Student: The target is an isoprenyl transferase: MNAGGPRHVGIVLDGNRRWAKERGLSPSDGHRIGFGRIPQVLSWCEESGIPLVTLWMLSTENLRRDPAEVEALMEIITGAVLQLSWAGRWRIRHLGEGDALPPRVAQAVRHAEQASADAPDTLTVNLAIAYGGRREIASAVRRLLGGWAREGVPADEAAKLLTVEDLSRAISGGQPDPDLLIRTSGERRSSGFLLWGGVGAELWFTPTYWPDFTRQHLTQALTHYREAHRR

The starting nanobody is: EVQLVESGGGLVQPGGSLRLSCAASGFTFDDLLESWVRQAPGKGLEWVATISSRSLFIDYVDSVKGRFTISRDNAKKSLYLQMNSLRAEDTAVYYCAKFVLDPDGTIKFYRGQGTLVTVSS

Folding the sequences together gives this model.
């Protein structure tokens, strides 16, 4: 039981490239090692009674990096996603622009969702891949407008129907809003991570790079959350 | 048509080493991920190690980190597991496994028939 703890933790997995650079390693080495940390951190989250975790693995901005680095990153993400799905430990969902991904990556992500559907529901993991917070909002608006257009609703009437509540449902998909956001590597900003739902989230930052994230860091973040919500 | 054949198992004393090989034969498909998995007597299947097509993603279960090394030779269509500092708890049938993107756009999972590793005094 997670008494007084967060129901939905979002994590920005930042610092893989800097971690690698400090060690004379390639960016791909940093991403490999960093994404390899995910199962252990998810285990700690599950043991702490957290029912929902969202991990920002790849932003839409990351797709504009050097093509060779992006290609390597796609292979690493595919491997991490398929490995998580094979392990069968957690339910996996995708957040992001699937159409912006190479077909093999998009198919691997879709496979992970399908193969994990029967996993225990103690922890659900959203993998934010080709994800941007502003794009998430724009996509939700397009889905709502598209639906109304199919019903024959004129554009000016659709504009009147579009509410905060409609957007919230379209974005959340029935999941609770994040109430704790964690970012590694020292930046003290969200960069649009879970922009709509995260408006009320407690923010916790650490200068530690993602590959060095420990159980103690998670415990500190959870303690911070509980202290902020002691009422 | 795709066949995965493991070899290199056997009886070894604690602290010893073995090198497992997995040869793929049949038609060539797009290769997403290859893994070693094992099944100890009376237990379920346990993931051991994973490697992607160009070895850019590699991961191990905690119990074997520092002792086992996964590698691949794409020209030979072979997957390897170097197992050092073997312990009694490593006793299992070891299987190679492969995620493949089929031409129809679906992901398929293949597993071989396994090779037995026994670690005993």
């Amino acid at each position: 039981m997670n008494a007084g703890g967060p129901r939905h933790v979002g994590i920005v997995l930042d610092g893989n490239r800097r971690w690698a650079k400090e060690r004379g390693l390639s960016p791909s080495d940093g991403h490999r090692i960093g994404f390899g940390r995910i199962p252990q951190v998810l285990s700690w989250c599950e043991e702490s009674g957290i029912p929902l975790v969202t991990l920002w693995m790849l932003s839409t901005e990351n797709l504009r990096r050097d093509p060779a680095e992006v290609e390597a990153l796609m292979e690493i993400i595919t491997g991490a996603v398929l490995q998580l799905s094979w392990a069968g430990r957690w339910r996996i969902r995708h957040l992001g622009e699937g159409d912006a991904l190479p077909p093999r990556v998009a198919q691997a992500v879709r496979h992970a969702e399908q193969a994990s559907a029967d996993a225990p529901d103690t922890l659900t993991v959203n993998l934010a891949i080709a994800y941007g917070g502003r794009r998430e909002i724009a996509s939700a608006v397009r889905r709502l407008l598209g639906g109304w257009a199919r019903e024959g609703v004129p554009a000016d009437e659709a504009a009147k129907l579009l509410t905060v509540e409609d957007l919230s449902r379209a974005i959340s998909g029935g999941q609770p809003d994040p109430d704790l956001l964690i970012r590694t590597s020292g930046e003290r900003r969200s960069s649009g991570f879970l922009l709509w739902g995260g408006v009320g989230a407690e923010l916790w930052f650490t200068p530690t790079y993602w590959p060095d994230f420990t159980r103690q860091h998670l415990t500190q973040a959870l303690t911070h959350y509980r202290e902020a919500h002691r009422r | 048509e795709v066949q995965l054949v493991e070899s290199g198992g056997g009886l070894v004393q604690p602290g010893g080493s073995l090198r497992l090989s997995c040869a793929a034969s049949g038609f060539t498909f797009d290769d997403l991920l290859e893994s070693w998995v094992r099944q100890a007597p009376g237990k379920g299947l346990e993931w051991v190690a994973t490697i992607s097509s160009r070895s850019l993603f590699i991961d191990y279960v905690d119990s074997v980190k520092g002792r086992f090394t996964i590698s691949r030779d794409n020209a030979k269509k072979s997957l390897y597991l170097q197992m050092n500092s073997l312990r009694a708890e490593d006793t299992a049938v070891y299987y190679c496994a492969k995620f493949v993107l089929d031409p129809d756009g679906t992901i398929k999972f293949y597993r071989g028939q396994g090779t037995l590793v026994t670690v005993s005094s």

How does it sit?

Tutor: Structures and binding effects alike come from computer predictions, not measurements. Numbering runs sequentially along each chain, not by an antibody scheme.

The binder lies across target helices. In CDR2, Ser52, Ser53 and Arg54 hydrogen-bond to target Glu75, with Arg54 adding a salt bridge, while Leu56 and Phe57 cover target Ile76. CDR1's Leu32 and Leu33 meet target Leu82, and binder Trp47 and Thr50 hydrogen-bond to target Gln83. CDR3 spreads over target Trp86, Arg104, Gln107, Ala108 and His111. This is our first template, meaning the best design so far.

Student: What does Phe57→Tyr do in the binder's CDR2?

Tutor: It is predicted to be neutral, so the template stays. Either ring rests on target Ile76, Gly79, Ala80 and Gln83, and the added hydroxyl seems tolerated without contributing much.

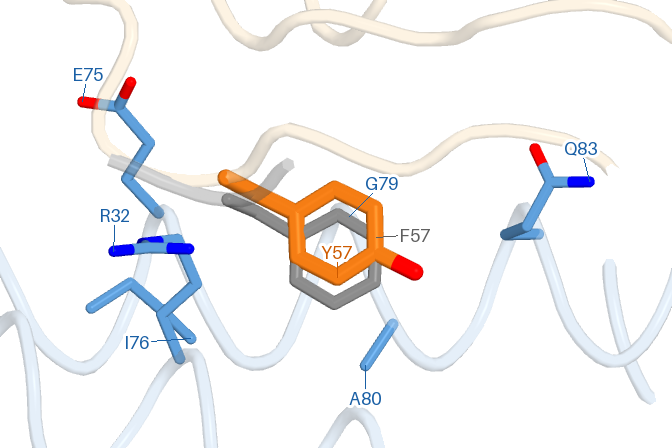
Phe57→Tyr, with the old side chain gray, the new one orange, and target residues including Ile76 and Gln83 blue. Dashes in these pictures mark polar contacts in a single prediction; the text follows the consensus of the predictions, so the two can differ.

Student: And Ile58→Phe, next door?

Tutor: This mutation is predicted to be beneficial and enters the template. Isoleucine only grazes target Arg32, whereas phenylalanine lies against it, plausibly because a broad aromatic face suits arginine's flat, charged group. Binder Ser53 also gains a hydrogen bond to target Glu75.

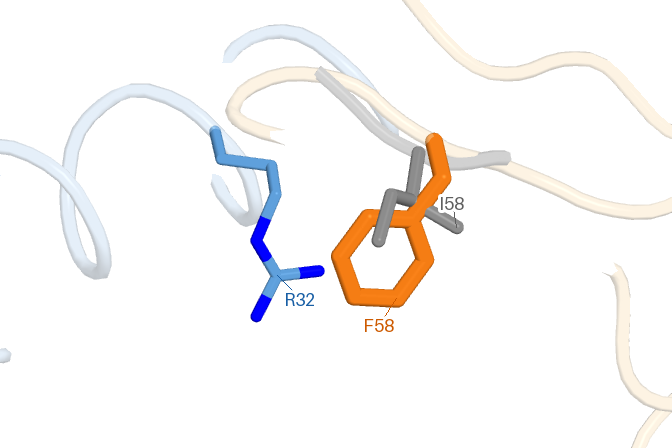
Ile58→Phe beside target Arg32.

Student: What about Leu32→Tyr in CDR1?

Tutor: It is predicted to be strongly deleterious. The binder's leucine nestles against target Leu82, and the mutant has no reliable placement. Tyrosine may be too bulky for that hydrophobic contact.

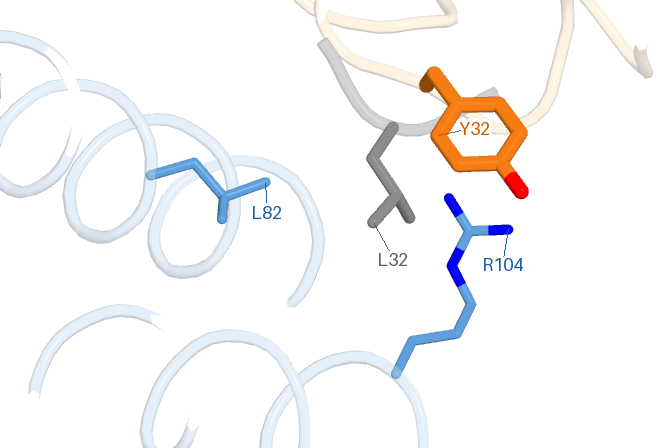
Leu32→Tyr laid onto the earlier pose, near target Leu82 and Arg104.

Student: Asp30→Gly in CDR1 with Leu101→Ile in CDR3?

Tutor: The pair is predicted to be strongly deleterious, leaving the pose uncertain. In the template, Asp30 brushes target Arg104, while Leu101 leans on target Arg104 and Gln107. Glycine could loosen its loop, or isoleucine's earlier branching could spoil the fit, but neither mutation is isolated.

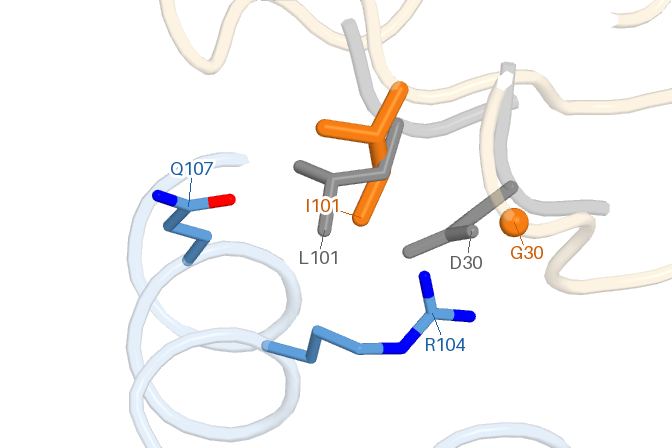
Leu101→Ile and Asp30→Gly with target Arg104 and Gln107.

Student: How does Leu56→Met fare in CDR2?

Tutor: The prediction is strongly deleterious. Leucine contacts target Ala72, Glu75 and Ile76, but methionine finds no lasting partner and the binder shifts. Binder Ser53 and Arg54 each lose an interaction with target Glu75, and binder Asp31 loses a backbone hydrogen bond to target Arg104. Leucine's compact shape apparently matters beyond its hydrophobicity.

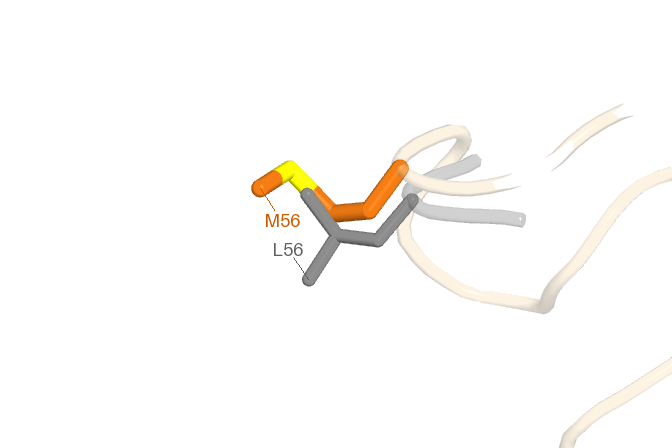
Leu56→Met, with the old binder laid onto the new pose and no target residue close enough to draw.

Student: Phe57→Thr together with Gly105→Tyr in CDR3?

Tutor: Together they are predicted to be strongly deleterious, and no dependable pose emerges. Threonine removes the ring covering target Gly79 and Ala80, while tyrosine adds bulk where glycine just reaches target Gln107. Either could be responsible.

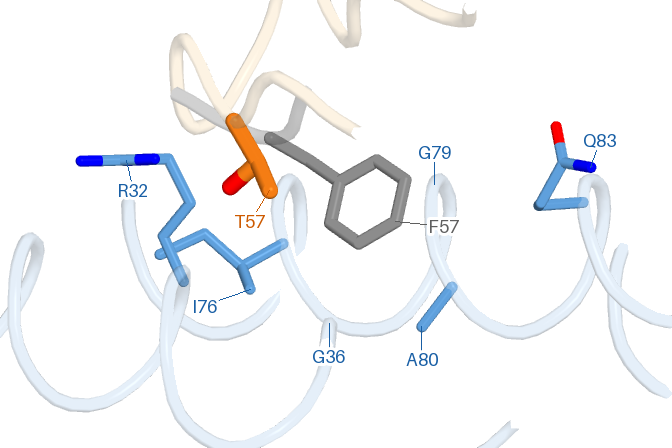
Phe57→Thr laid onto the earlier pose, near target Ile76, Gly79, Ala80 and Gln83.

Student: Ser53→Asp and Phe57→Ile, both in CDR2?

Tutor: This mutant is predicted to be strongly deleterious and cannot be placed with confidence. Ser53 hydrogen-bonds to target Glu75, which would probably repel aspartate. Isoleucine stays hydrophobic but may cover the helix less well than a flat ring.

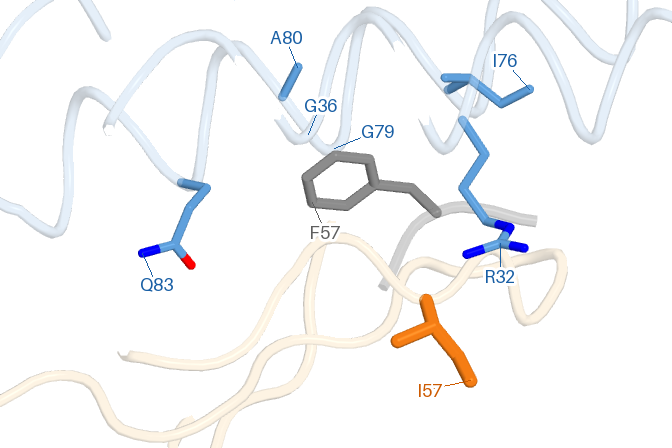
Phe57→Ile overlaid on the earlier pose, by target Ile76, Gly79, Ala80 and Gln83.

Student: What if Phe57→Tyr comes with Phe109→His in CDR3?

Tutor: That is predicted to be beneficial, and both are carried forward. Tyr57 keeps target Ile76, Gly79 and Ala80 but not Gln83, and His109 takes over phenylalanine's contact with target Trp86. Binder Ser53 loses a hydrogen bond to target Glu75, and binder Arg54 a salt bridge to target Glu71, so the contacts don't explain the gain. Tyr57's earlier neutrality points toward His109, though the template differs.

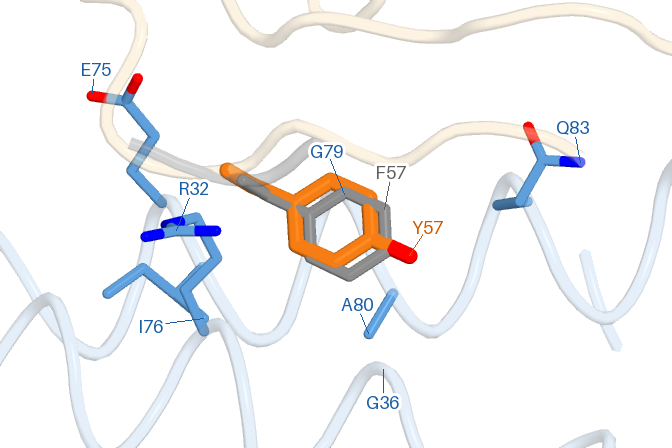
Phe57→Tyr among target Ile76, Gly79, Ala80 and Gln83.

Student: And Ile107→His in CDR3?

Tutor: A strongly deleterious effect is predicted, with no trustworthy pose. The binder's isoleucine fits against target Gln107, Ala108 and His111. That patch seems to suit a branched hydrocarbon better than a polar ring.

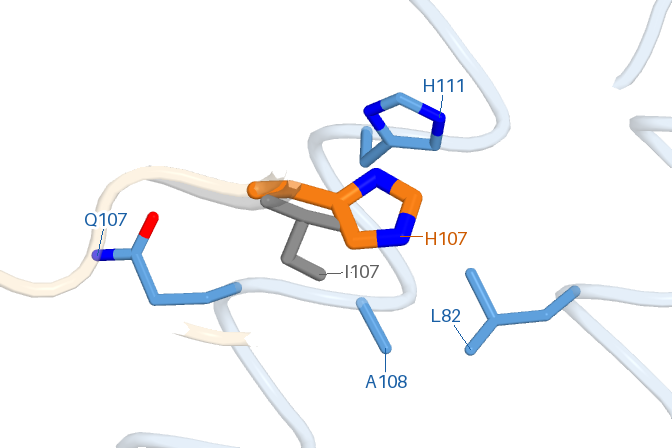
Ile107→His laid onto the earlier pose, near target Leu82, Gln107, Ala108 and His111.

Student: Thr50→His plus Phe58→Glu in CDR2?

Tutor: They are predicted to be strongly deleterious. His50 still touches target Gln83 but lacks threonine's hydrogen bond. Glu58 hardly reaches target Arg32 despite the opposite charge, and binder Ser35 loses contact with target Trp86. Any of these losses could contribute.

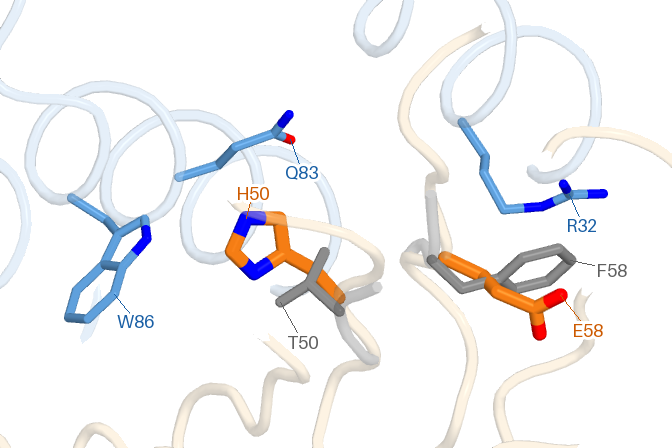
Thr50→His and Phe58→Glu with target Arg32, Gln83 and Trp86.

Student: Leu33→Gln in CDR1 with Leu56→Asp?

Tutor: This pairing is also predicted to be strongly deleterious. Leu33 spans target Gly79, Leu82 and Gln83, of which glutamine keeps only Leu82. Asp56 loses target Ile76 and puts negative charge beside target Glu75. Reduced packing and repulsion probably outweigh the salt bridge that binder Arg54 regains with target Glu71.

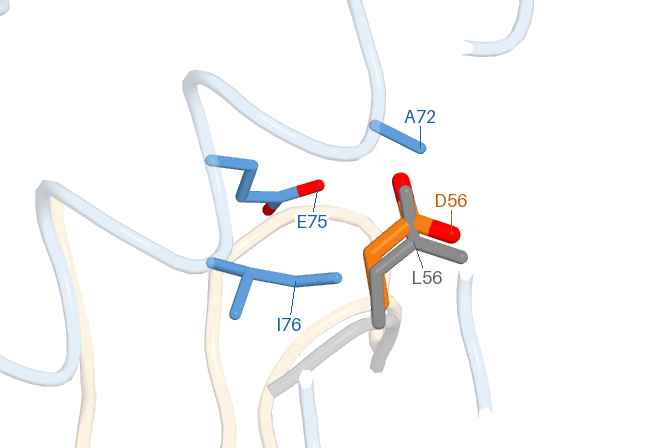
Leu56→Asp beside target Ala72, Glu75 and Ile76.

Student: Phe29→Asp in CDR1 with Lys108→Arg in CDR3?

Tutor: The combination is predicted to be beneficial, and both join the template. Neither position steadily touches the target before or after, so the contacts offer no explanation.

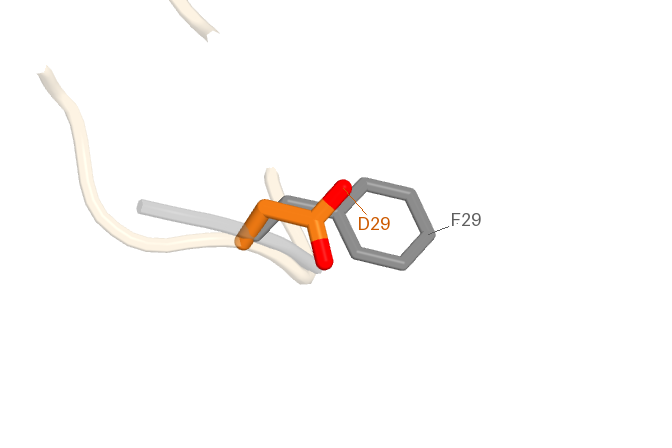
Phe29→Asp, with no target residue near enough to draw.

Student: What does reverting with Phe58→Ile do?

Tutor: It is predicted to be deleterious. Contact with target Arg32 becomes marginal again, binder Leu32 loses target Arg104, and binder Phe99 loses target His111. The ring may help seat the wider interface.

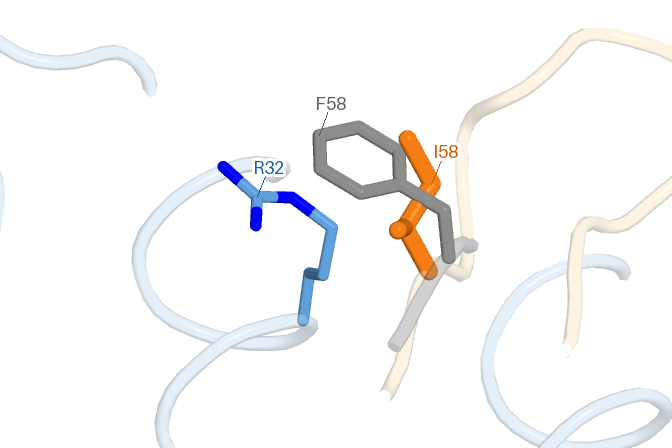
Phe58→Ile beside target Arg32.

Student: Ser55→Arg with Tyr57→Gln in CDR2?

Tutor: These are predicted to be strongly deleterious, and the binder's placement becomes unclear. Ser55 only skims target Glu75, while Tyr57 covers target Ile76, Gly79 and Ala80. Arginine might attract the glutamate, but its bulk or the missing ring could cost more.

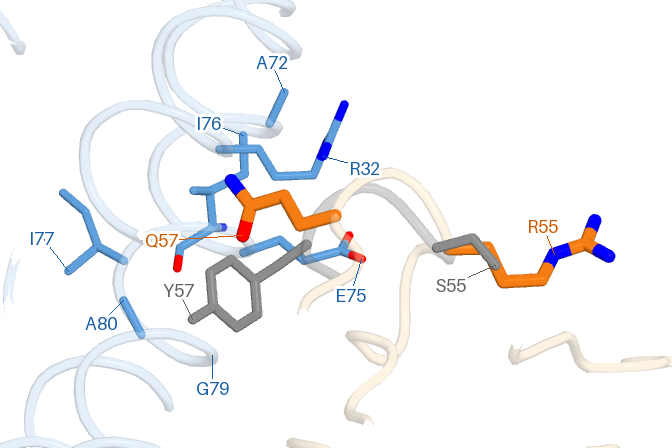
Tyr57→Gln and Ser55→Arg laid onto the earlier pose, near target Glu75, Ile76, Gly79 and Ala80.

Student: And Tyr57→Phe with Phe58→Ile?

Tutor: The mutant is predicted to be deleterious. Phe57 keeps tyrosine's contacts, but Ile58 scarcely meets target Arg32. Binder Leu32, Phe99 and Ile107 lose target Arg104, His111 and Gln107, respectively. Since Phe58→Ile alone fares similarly, it is the likelier cause.

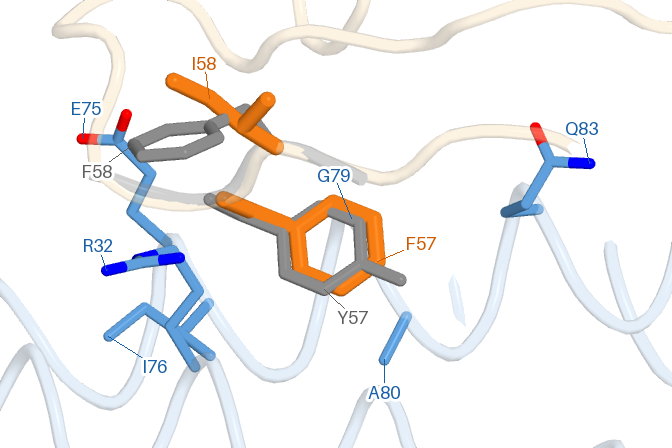
Tyr57→Phe and Phe58→Ile with target Arg32, Ile76, Gly79 and Ala80.

Student: Which design is best overall?

Tutor: The template carrying Phe29→Asp, Phe57→Tyr, Ile58→Phe, Lys108→Arg and Phe109→His. Together these are predicted to be strongly beneficial relative to the start, and the interface is confidently modelled. Its sequence is: EVQLVESGGGLVQPGGSLRLSCAASGFTDDDLLESWVRQAPGKGLEWVATISSRSLYFDYVDSVKGRFTISRDNAKKSLYLQMNSLRAEDTAVYYCAKFVLDPDGTIRHYRGQGTLVTVSS

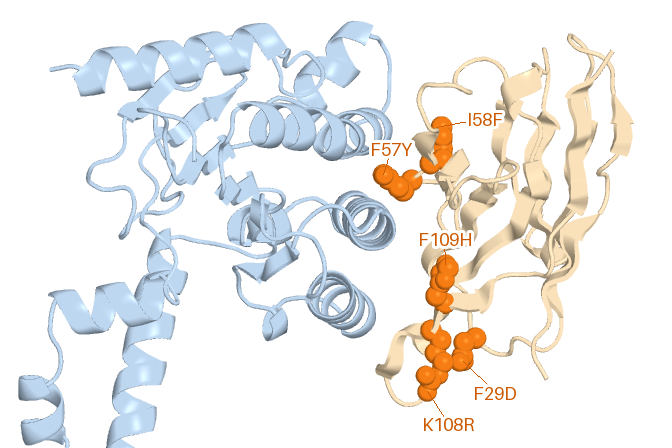
The final complex, with the target pale blue, the binder pale orange, and side chains that differ from the start as orange spheres.

Student: So what does this target want from a binder?

Tutor: The predictions favor two aromatic rings in CDR2: phenylalanine or tyrosine at 57 over target Ile76, Gly79 and Ala80, and phenylalanine at 58 against target Arg32. They favor branched hydrophobic side chains at binder Leu32, Leu56 and Ile107, and probably Leu33 and Leu101, whose evidence comes only from paired mutations.

The best model also keeps binder Trp47 and Thr50 hydrogen-bonded to target Gln83, binder Ser52 and Arg54 engaging target Glu75, and rings at binder 99 and 109 against target Trp86. Binder Asp29 and Arg108 are favored as a pair, for unclear reasons.

The predictions argue against extra bulk at binder 32, methionine at 56 and histidine at 107. Less directly, they also disfavor losing the ring at 57 or placing acidic side chains beside target Glu75.